The target is a ribosomal subunit interface protein from the Parcubacteria group, or possibly one domain of it. The site we are looking at spreads across several strands and onto a helical surface beside them, and our binder is a nanobody.

Here is the target: MRIEIKGTELVVTPALKEYIEKKFQPISRFVKRNEEQEGEKVLFVEVAKTTKHHRKGPIFYAEATLRLAKNILRAESVSSDLKSAIDQLKGVFKREVLRYKEKTDTRKKR

And here is the starting nanobody: QVQLVESGGGSVQAGGSLRLSCAASGTISRITRYGWFRQAPGKEREGVAALRKLTGFPYYADSVKGRFTVSLDNAKNTVYLQMNSLKPEDTALYYCAAEVRSDSSSYSYTVEIYWGQGTQVTVSA

A model of the two together, with the target as the first chain:
């Protein structure tokens, strides 16, 4: 599984890239079957900063998207702290991948 | 679950302007993104512009950047495409699309895509 990272209104430093990759790379084990059947998968991670709410300071947005042959899996997170947005995103996205894997494995057991 | 109705298409001369509208109805609270797509005769459908509902951040294809502007009126649940400096190559059937999350209470979901019927834009030389 390859990880592609985009920053919007914020710079993706090498340290931030490494942090995101370390957080999300373990999820690759849950999509091995899809990669065997459908080819290499790409996890798209976007991190963004907004200043629309000056009174409350910046809000950080993080998003993960995984395109499978028949489905698009997505998770989102917002926080006042970028690291927290990424950590929450990983937890939520891992849960979605595991739910998808369980549903797919149940279909094959039929 | 989501219905999209486009309007505002028509014929203009090159250099002219048009504004497309897309009114959304149904389970609009689950819409996460709006997109504008176009398809010219004999060509594949291509993405033109998109807007994230949560952040308001736009996306534009290189071919329209600087000429087209996407916007959302949340009160009317209507997304707009302002098209300026129109060229004959902009002639196409324009579609509104919405990405809809499968669960209104979740930050993790599968994505469903809903399409409008399309509105014709014709730009004469």
């Amino acid at each position: 599984m390859r990880i592609e990272i985009k920053g919007t209104e914020l710079v993706v430093t090498p340290a931030l890239k490494e942090y995101i990759e370390k957080k999300f790379q373990p999820i690759s084990r849950f999509v091995k079957r899809n990669e065997e059947q459908e080819g290499e998968k790409v996890l798209f991670v976007e991190v963004a900063k907004t200043t629309k709410h000056h009174r409350k300071g910046p809000i950080f947005y993080a998003e993960a998207t995984l395109r499978l042959a028949k489905n698009i899996l997505r998770a989102e997170s917002v926080s006042s702290d970028l690291k927290s947005a990424i950590d929450q995103l990983k937890g939520v996205f891992k849960r979605e991948v595991l739910r998808y894997k369980e549903k797919t494995d149940t279909r094959k057991k039929r | 679950q989501v219905q999209l109705v486009e309007s505002g298409g028509g014929s203009v001369q090159a250099g002219g302007s048009l504004r497309l509208s897309c009114a959304a109805s149904g389970t609009i609270s689950r819409i996460t993104r709006y997109g504008w797509f176009r398809q010219a005769p004999g060509k594949e459908r291509e993405g033109v512009a998109a807007l994230r509902k949560l952040t308001g951040f736009p996306y534009y294809a290189d071919s329209v950047k600087g000429r087209f502007t996407v916007s959302l009126d949340n009160a009317k649940n209507t997304v707009y495409l302002q098209m300026n400096s129109l060229k004959p190559e902009d002639t196409a059937l324009y579609y509104c699309a919405a990405e809809v999350r499968s669960d209104s209470s979740s930050y993790s979901y599968t994505v469903e895509i809903y399409w409008g019927q399309g509105t014709q834009v014709t730009v004469s030389a």

Numbering runs sequentially along each chain, with no antibody scheme. All structures here are predicted, and every outcome comes from scoring their interfaces, so nothing is measured.

At the start, the nanobody's CDR3 lies along a target strand, with Y107, Y109 and V111 making backbone hydrogen bonds to the target's E76, R74 and I72. CDR2 covers a patch around target Y61, and all three loops supply salt bridges. Each trial is made on the working design, the best so far, and compared with it.

We begin in CDR1 with R33T, and predicted binding is unchanged. The arginine pairs with target E63 but also sits near the positive target R74. Threonine gives up both attraction and repulsion, which may cancel, though CDR2 contacts shift too. We keep arginine.

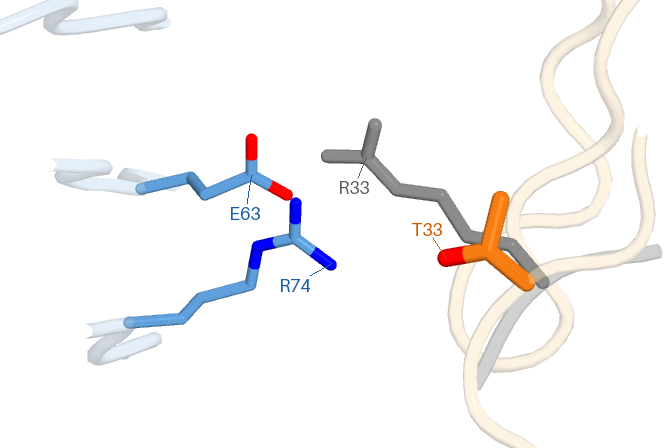
R33T beside target E63 and R74, with the old side chain gray, the new one orange and target residues blue. These views use one predicted model apiece and draw its polar contacts as dashes; only those that persist from model to model count as bonds in the text.

Next comes S108E in CDR3, which scores far below the working design. Serine nestles against target A75, V92 and E96, while the variant has no reliable pose. A longer, negative side chain probably crowds this spot and repels that target glutamate.

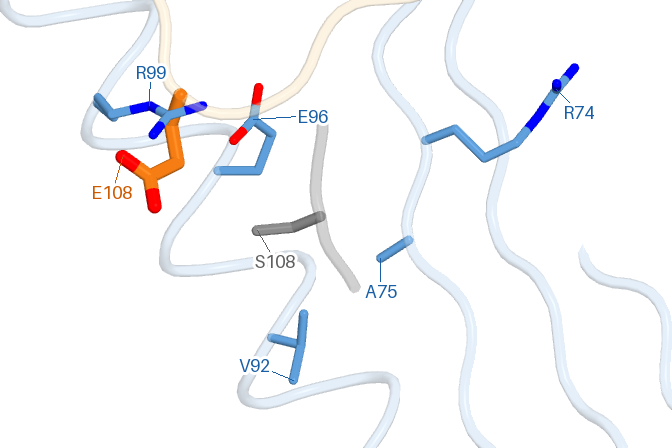
S108E laid onto the earlier design's pose, with target R74, A75, V92, E96 and R99.

With G56Y in CDR2, the design scores about the same. Glycine only grazes target K52, and tyrosine finds no lasting partner, so the ring appears to add nothing. Glycine stays.

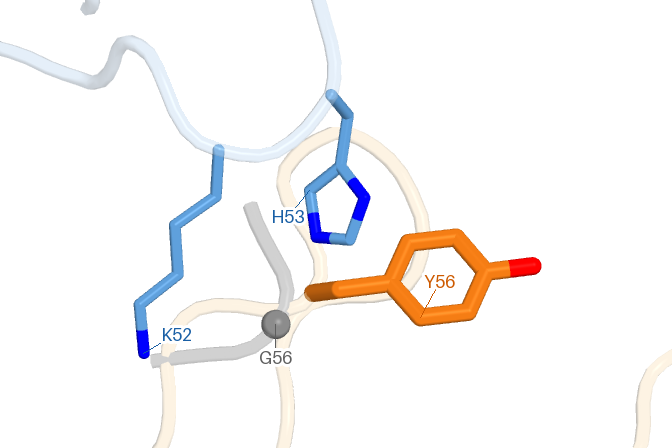
G56Y with target K52 and H53.

Now we pair R52I in CDR2 with Y107S in CDR3, and predicted binding holds level. Isoleucine loses the salt bridges to target E46 and E63 but still rests on target Y61. Serine loses the ring's packing on target E76 but keeps the backbone bond. Neither original side chain seems essential, though both are retained.

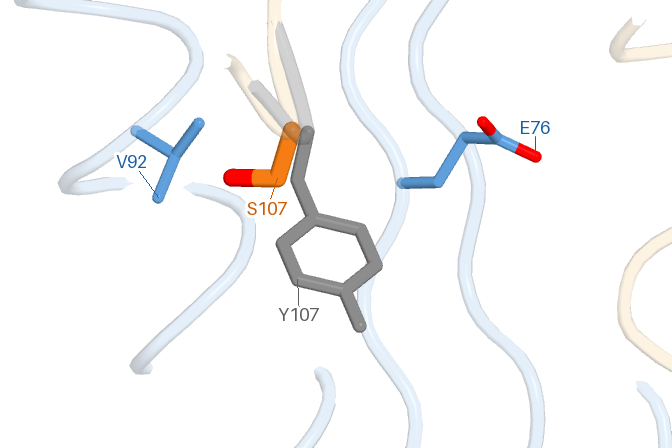
Y107S with target E76 and V92.

Combining S108E and Y109H makes predicted binding weaker. These CDR3 edits replace the serine beside target E96 and a tyrosine lying on target R74 and E76. The new contacts are too uncertain to read. The glutamate is a plausible culprit, since it is costly alone.

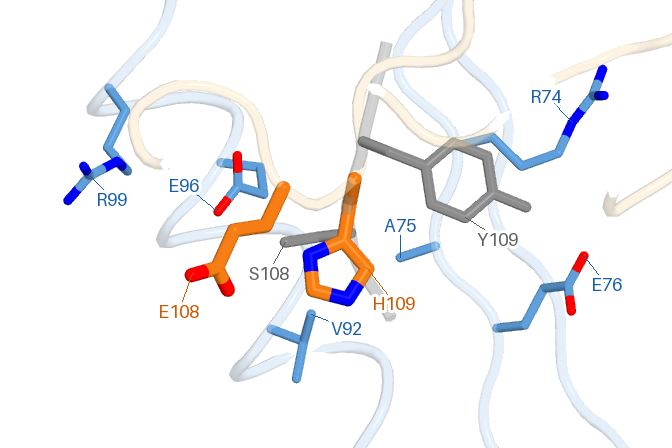
S108E and Y109H with target R74, A75, E76, V92, E96 and R99.

In the same loop, Y107Q with Y109G leaves predicted binding about where it was. Glutamine loses the backbone bond to target E76, while glycine keeps the one to target R74, and binder R33 gains a salt bridge to target E76. Losses and gains may balance, and neither edit is carried forward.

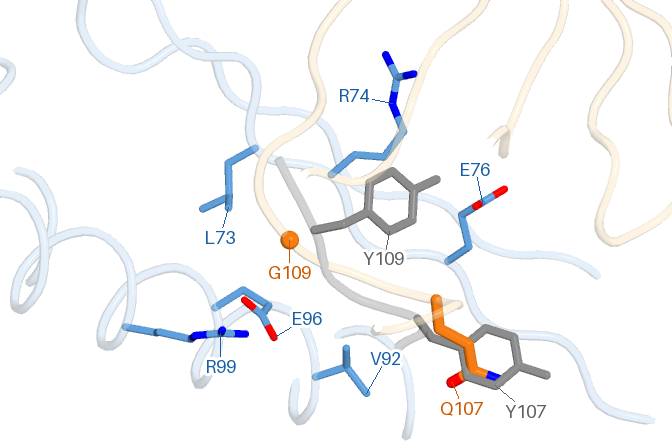
Y107Q and Y109G with target L73, R74, E76, V92, E96 and R99.

F57Q in CDR2 and E99Y in CDR3 together score below the working design. They remove a ring that contacts target T8, E9, A48 and T50, and a charge that pairs with target R74. With two edits and no dependable pose, we cannot assign the blame.

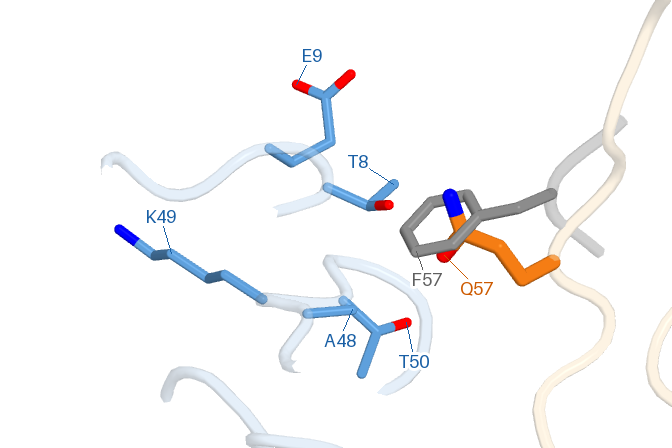
F57Q with target T8, E9, A48, K49 and T50.

What about Y109Q alone? Predicted binding is reduced. Tyrosine lies across target R74 and E76 and hydrogen-bonds to the latter, whereas the glutamine variant cannot be placed with confidence. Losing the ring is an incomplete explanation, because a design with glycine here held level.

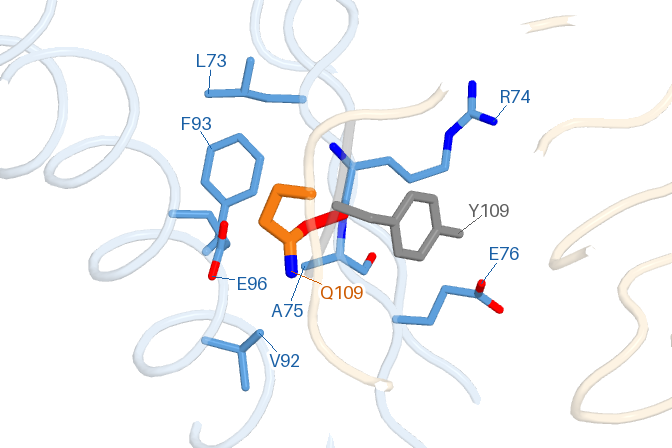
Y109Q with target L73, R74, A75, E76, V92, F93 and E96.

Back in CDR2, F57L improves predicted binding and gives us a new working design. Where phenylalanine spreads over target T8, E9, A48 and T50, leucine merely brushes A48. A smaller hydrophobic group may let the loop settle more easily, but the contacts do not explain the gain.

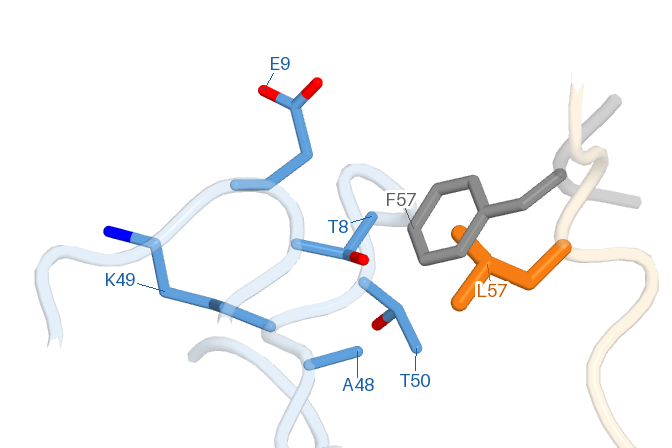
F57L with target T8, E9, A48, K49 and T50.

On that background we try S108E with Y109Q, and predicted binding is much weaker. The serine's fit against the target helix and the tyrosine's against the strand give way to an uncertain pose. This agrees with the earlier cost of each edit alone.

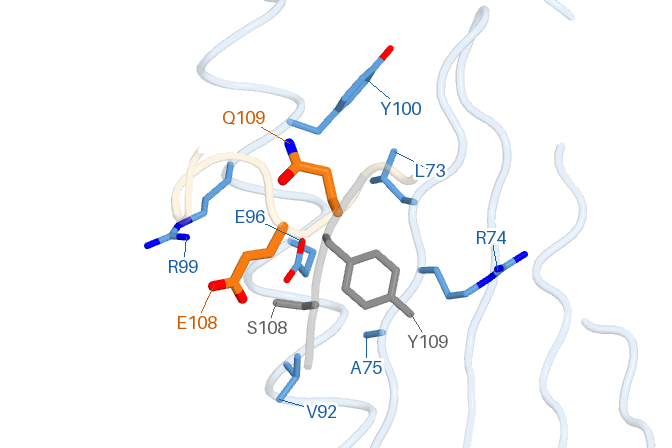
S108E and Y109Q with target L73, R74, A75, V92, E96, R99 and Y100.

Y109R scores below the working design. The backbone bond to target R74 survives, but the tyrosine's side-chain contacts go. Binder S108 also loses its packing against target E96, as does binder V111 against target R74. A long, positive side chain may sit poorly so near that arginine.

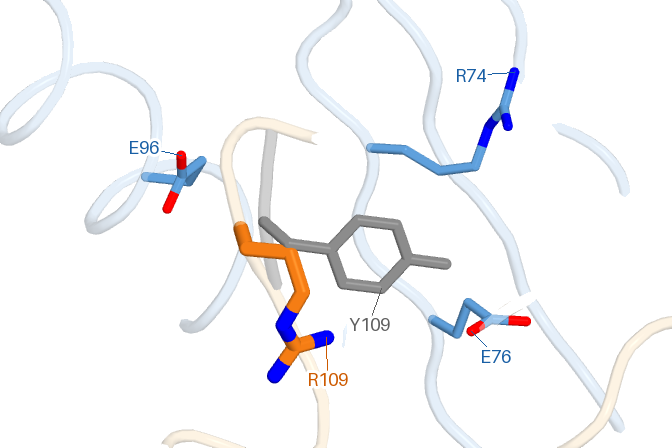
Y109R with target R74, E76 and E96.

Then comes Y109G by itself, and predicted binding is stronger, so it joins the working design. Glycine likewise keeps only the backbone bond. This time, however, binder R33 settles on target R74 and pairs with target E76, which binder Y107 also leans against, although binder S108 slips off target V92. Having no side chain here probably leaves room for neighbours, which glutamine and arginine would not.

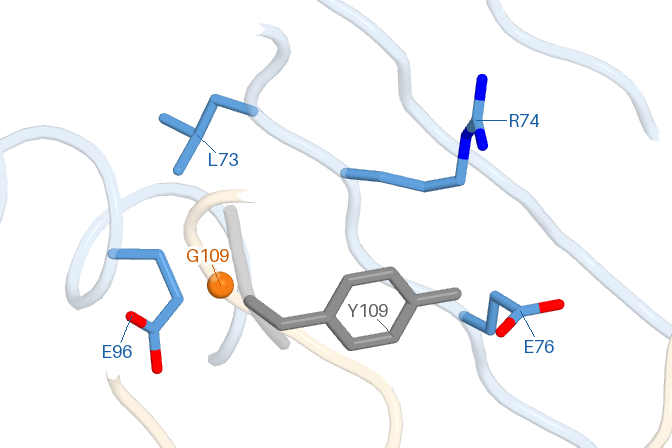
Y109G with target L73, R74, E76 and E96.

Y59D, in CDR2, reduces predicted binding. Tyrosine hardly reaches target K6, and aspartate forms a salt bridge with it, but also lands near the negative target E46. Repulsion may outweigh the new pairing, a reminder to check all the neighbours of an added charge.

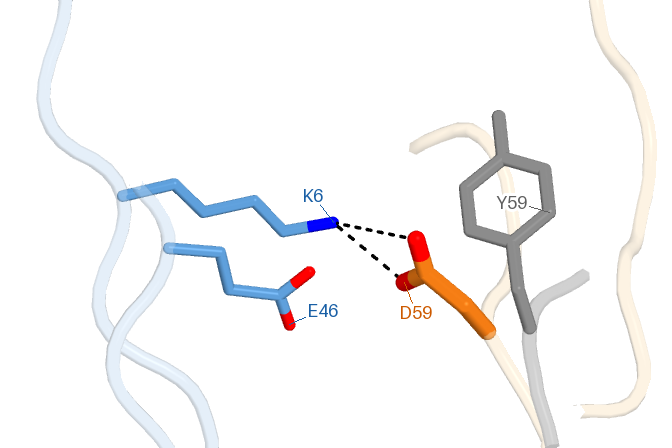
Y59D with target K6 and E46.

We turn to T55V in CDR2 plus R101Y in CDR3. The pair scores far above the working design, and both are kept. Valine swaps a hydroxyl for a methyl, keeping the contact with target Y61 and adding target T50. Where arginine had no stable partner, tyrosine lies against target R74 and hydrogen-bonds to target E76. Further along, binder S104 gains hydrogen bonds to target E96 and R99, and binder S108 to that same glutamate. Either edit could contribute, and this trial cannot separate them.

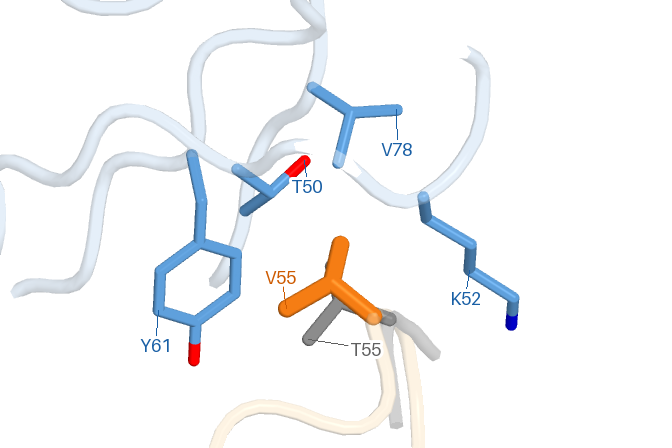
T55V with target T50, K52, Y61 and V78.

L57F with Y101R restores two starting residues, and predicted binding is weaker. Leucine by now rests on target Y61, and phenylalanine adds target A48 and T50, but binder L54 and V55 lose their packing on target Y61 and T50, respectively. Arginine pairs with target E76 while bringing positive charge near target R74. Crowding in CDR2 and repulsion in CDR3 are both plausible, and we keep leucine and tyrosine.

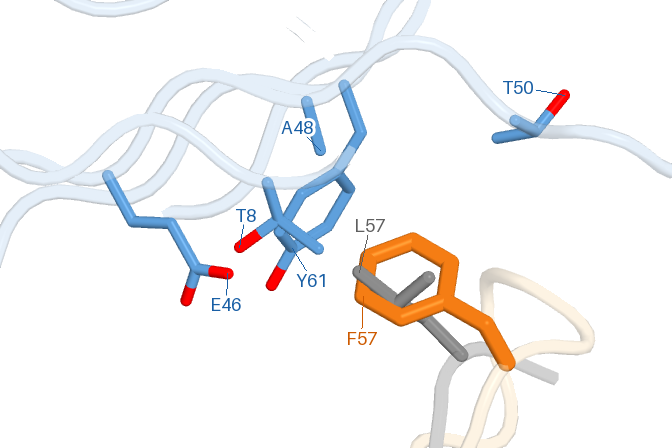
L57F with target T8, E46, A48, T50 and Y61.

With T32S in CDR1 and V111L in CDR3, predicted binding is improved, and both edits are adopted. Threonine only skims target E76, whereas serine hydrogen-bonds to it and to target R74. Leucine preserves valine's backbone bond to target I72 and its packing on target I72 and R74. Binder Y101 also closes onto target E76. The serine's bonds are the more visible change, but neither edit is tested alone.

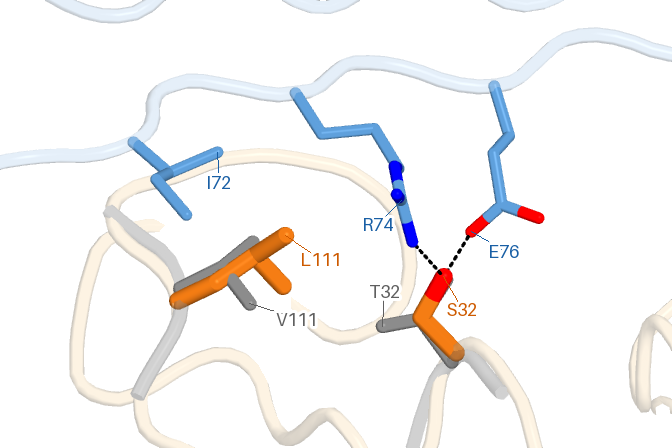
T32S and V111L with target I72, R74 and E76.

That makes this the best design overall, carrying T32S, T55V, F57L, R101Y, Y109G and V111L. It scores far above the start, and its interface is confidently predicted.

Here is its sequence: QVQLVESGGGSVQAGGSLRLSCAASGTISRISRYGWFRQAPGKEREGVAALRKLVGLPYYADSVKGRFTVSLDNAKNTVYLQMNSLKPEDTALYYCAAEVYSDSSSYSGTLEIYWGQGTQVTVSA

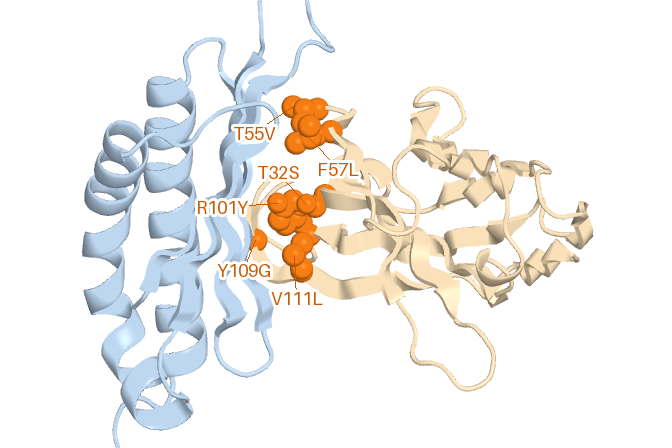
The whole final complex, with the target pale blue, the binder pale orange and side chains that differ from the start as orange spheres.

So what does this target want? The predictions favor a CDR3 whose backbone pairs with target E76, R74 and I72 through binder positions 107, 109 and 111, with glycine at 109 and an aliphatic side chain at 111. Around target R74 and E76, the favored design places a small hydroxyl at binder position 32, an acid at 99 and tyrosine at 101. Serines at binder positions 104 and 108 meet the helix at target E96. In CDR2, aliphatic residues at 54, 55 and 57 cover the patch of target T8, T50, Y61 and V78, while the salt bridges from binder R33 and R52 looked replaceable in the starting design.

The predictions disfavor acids at binder positions 59 and 108, each near a target glutamate, and glutamine or arginine at 109. They also prefer the smaller leucine and glycine to the starting rings at 57 and 109, even though those rings touch more of the target.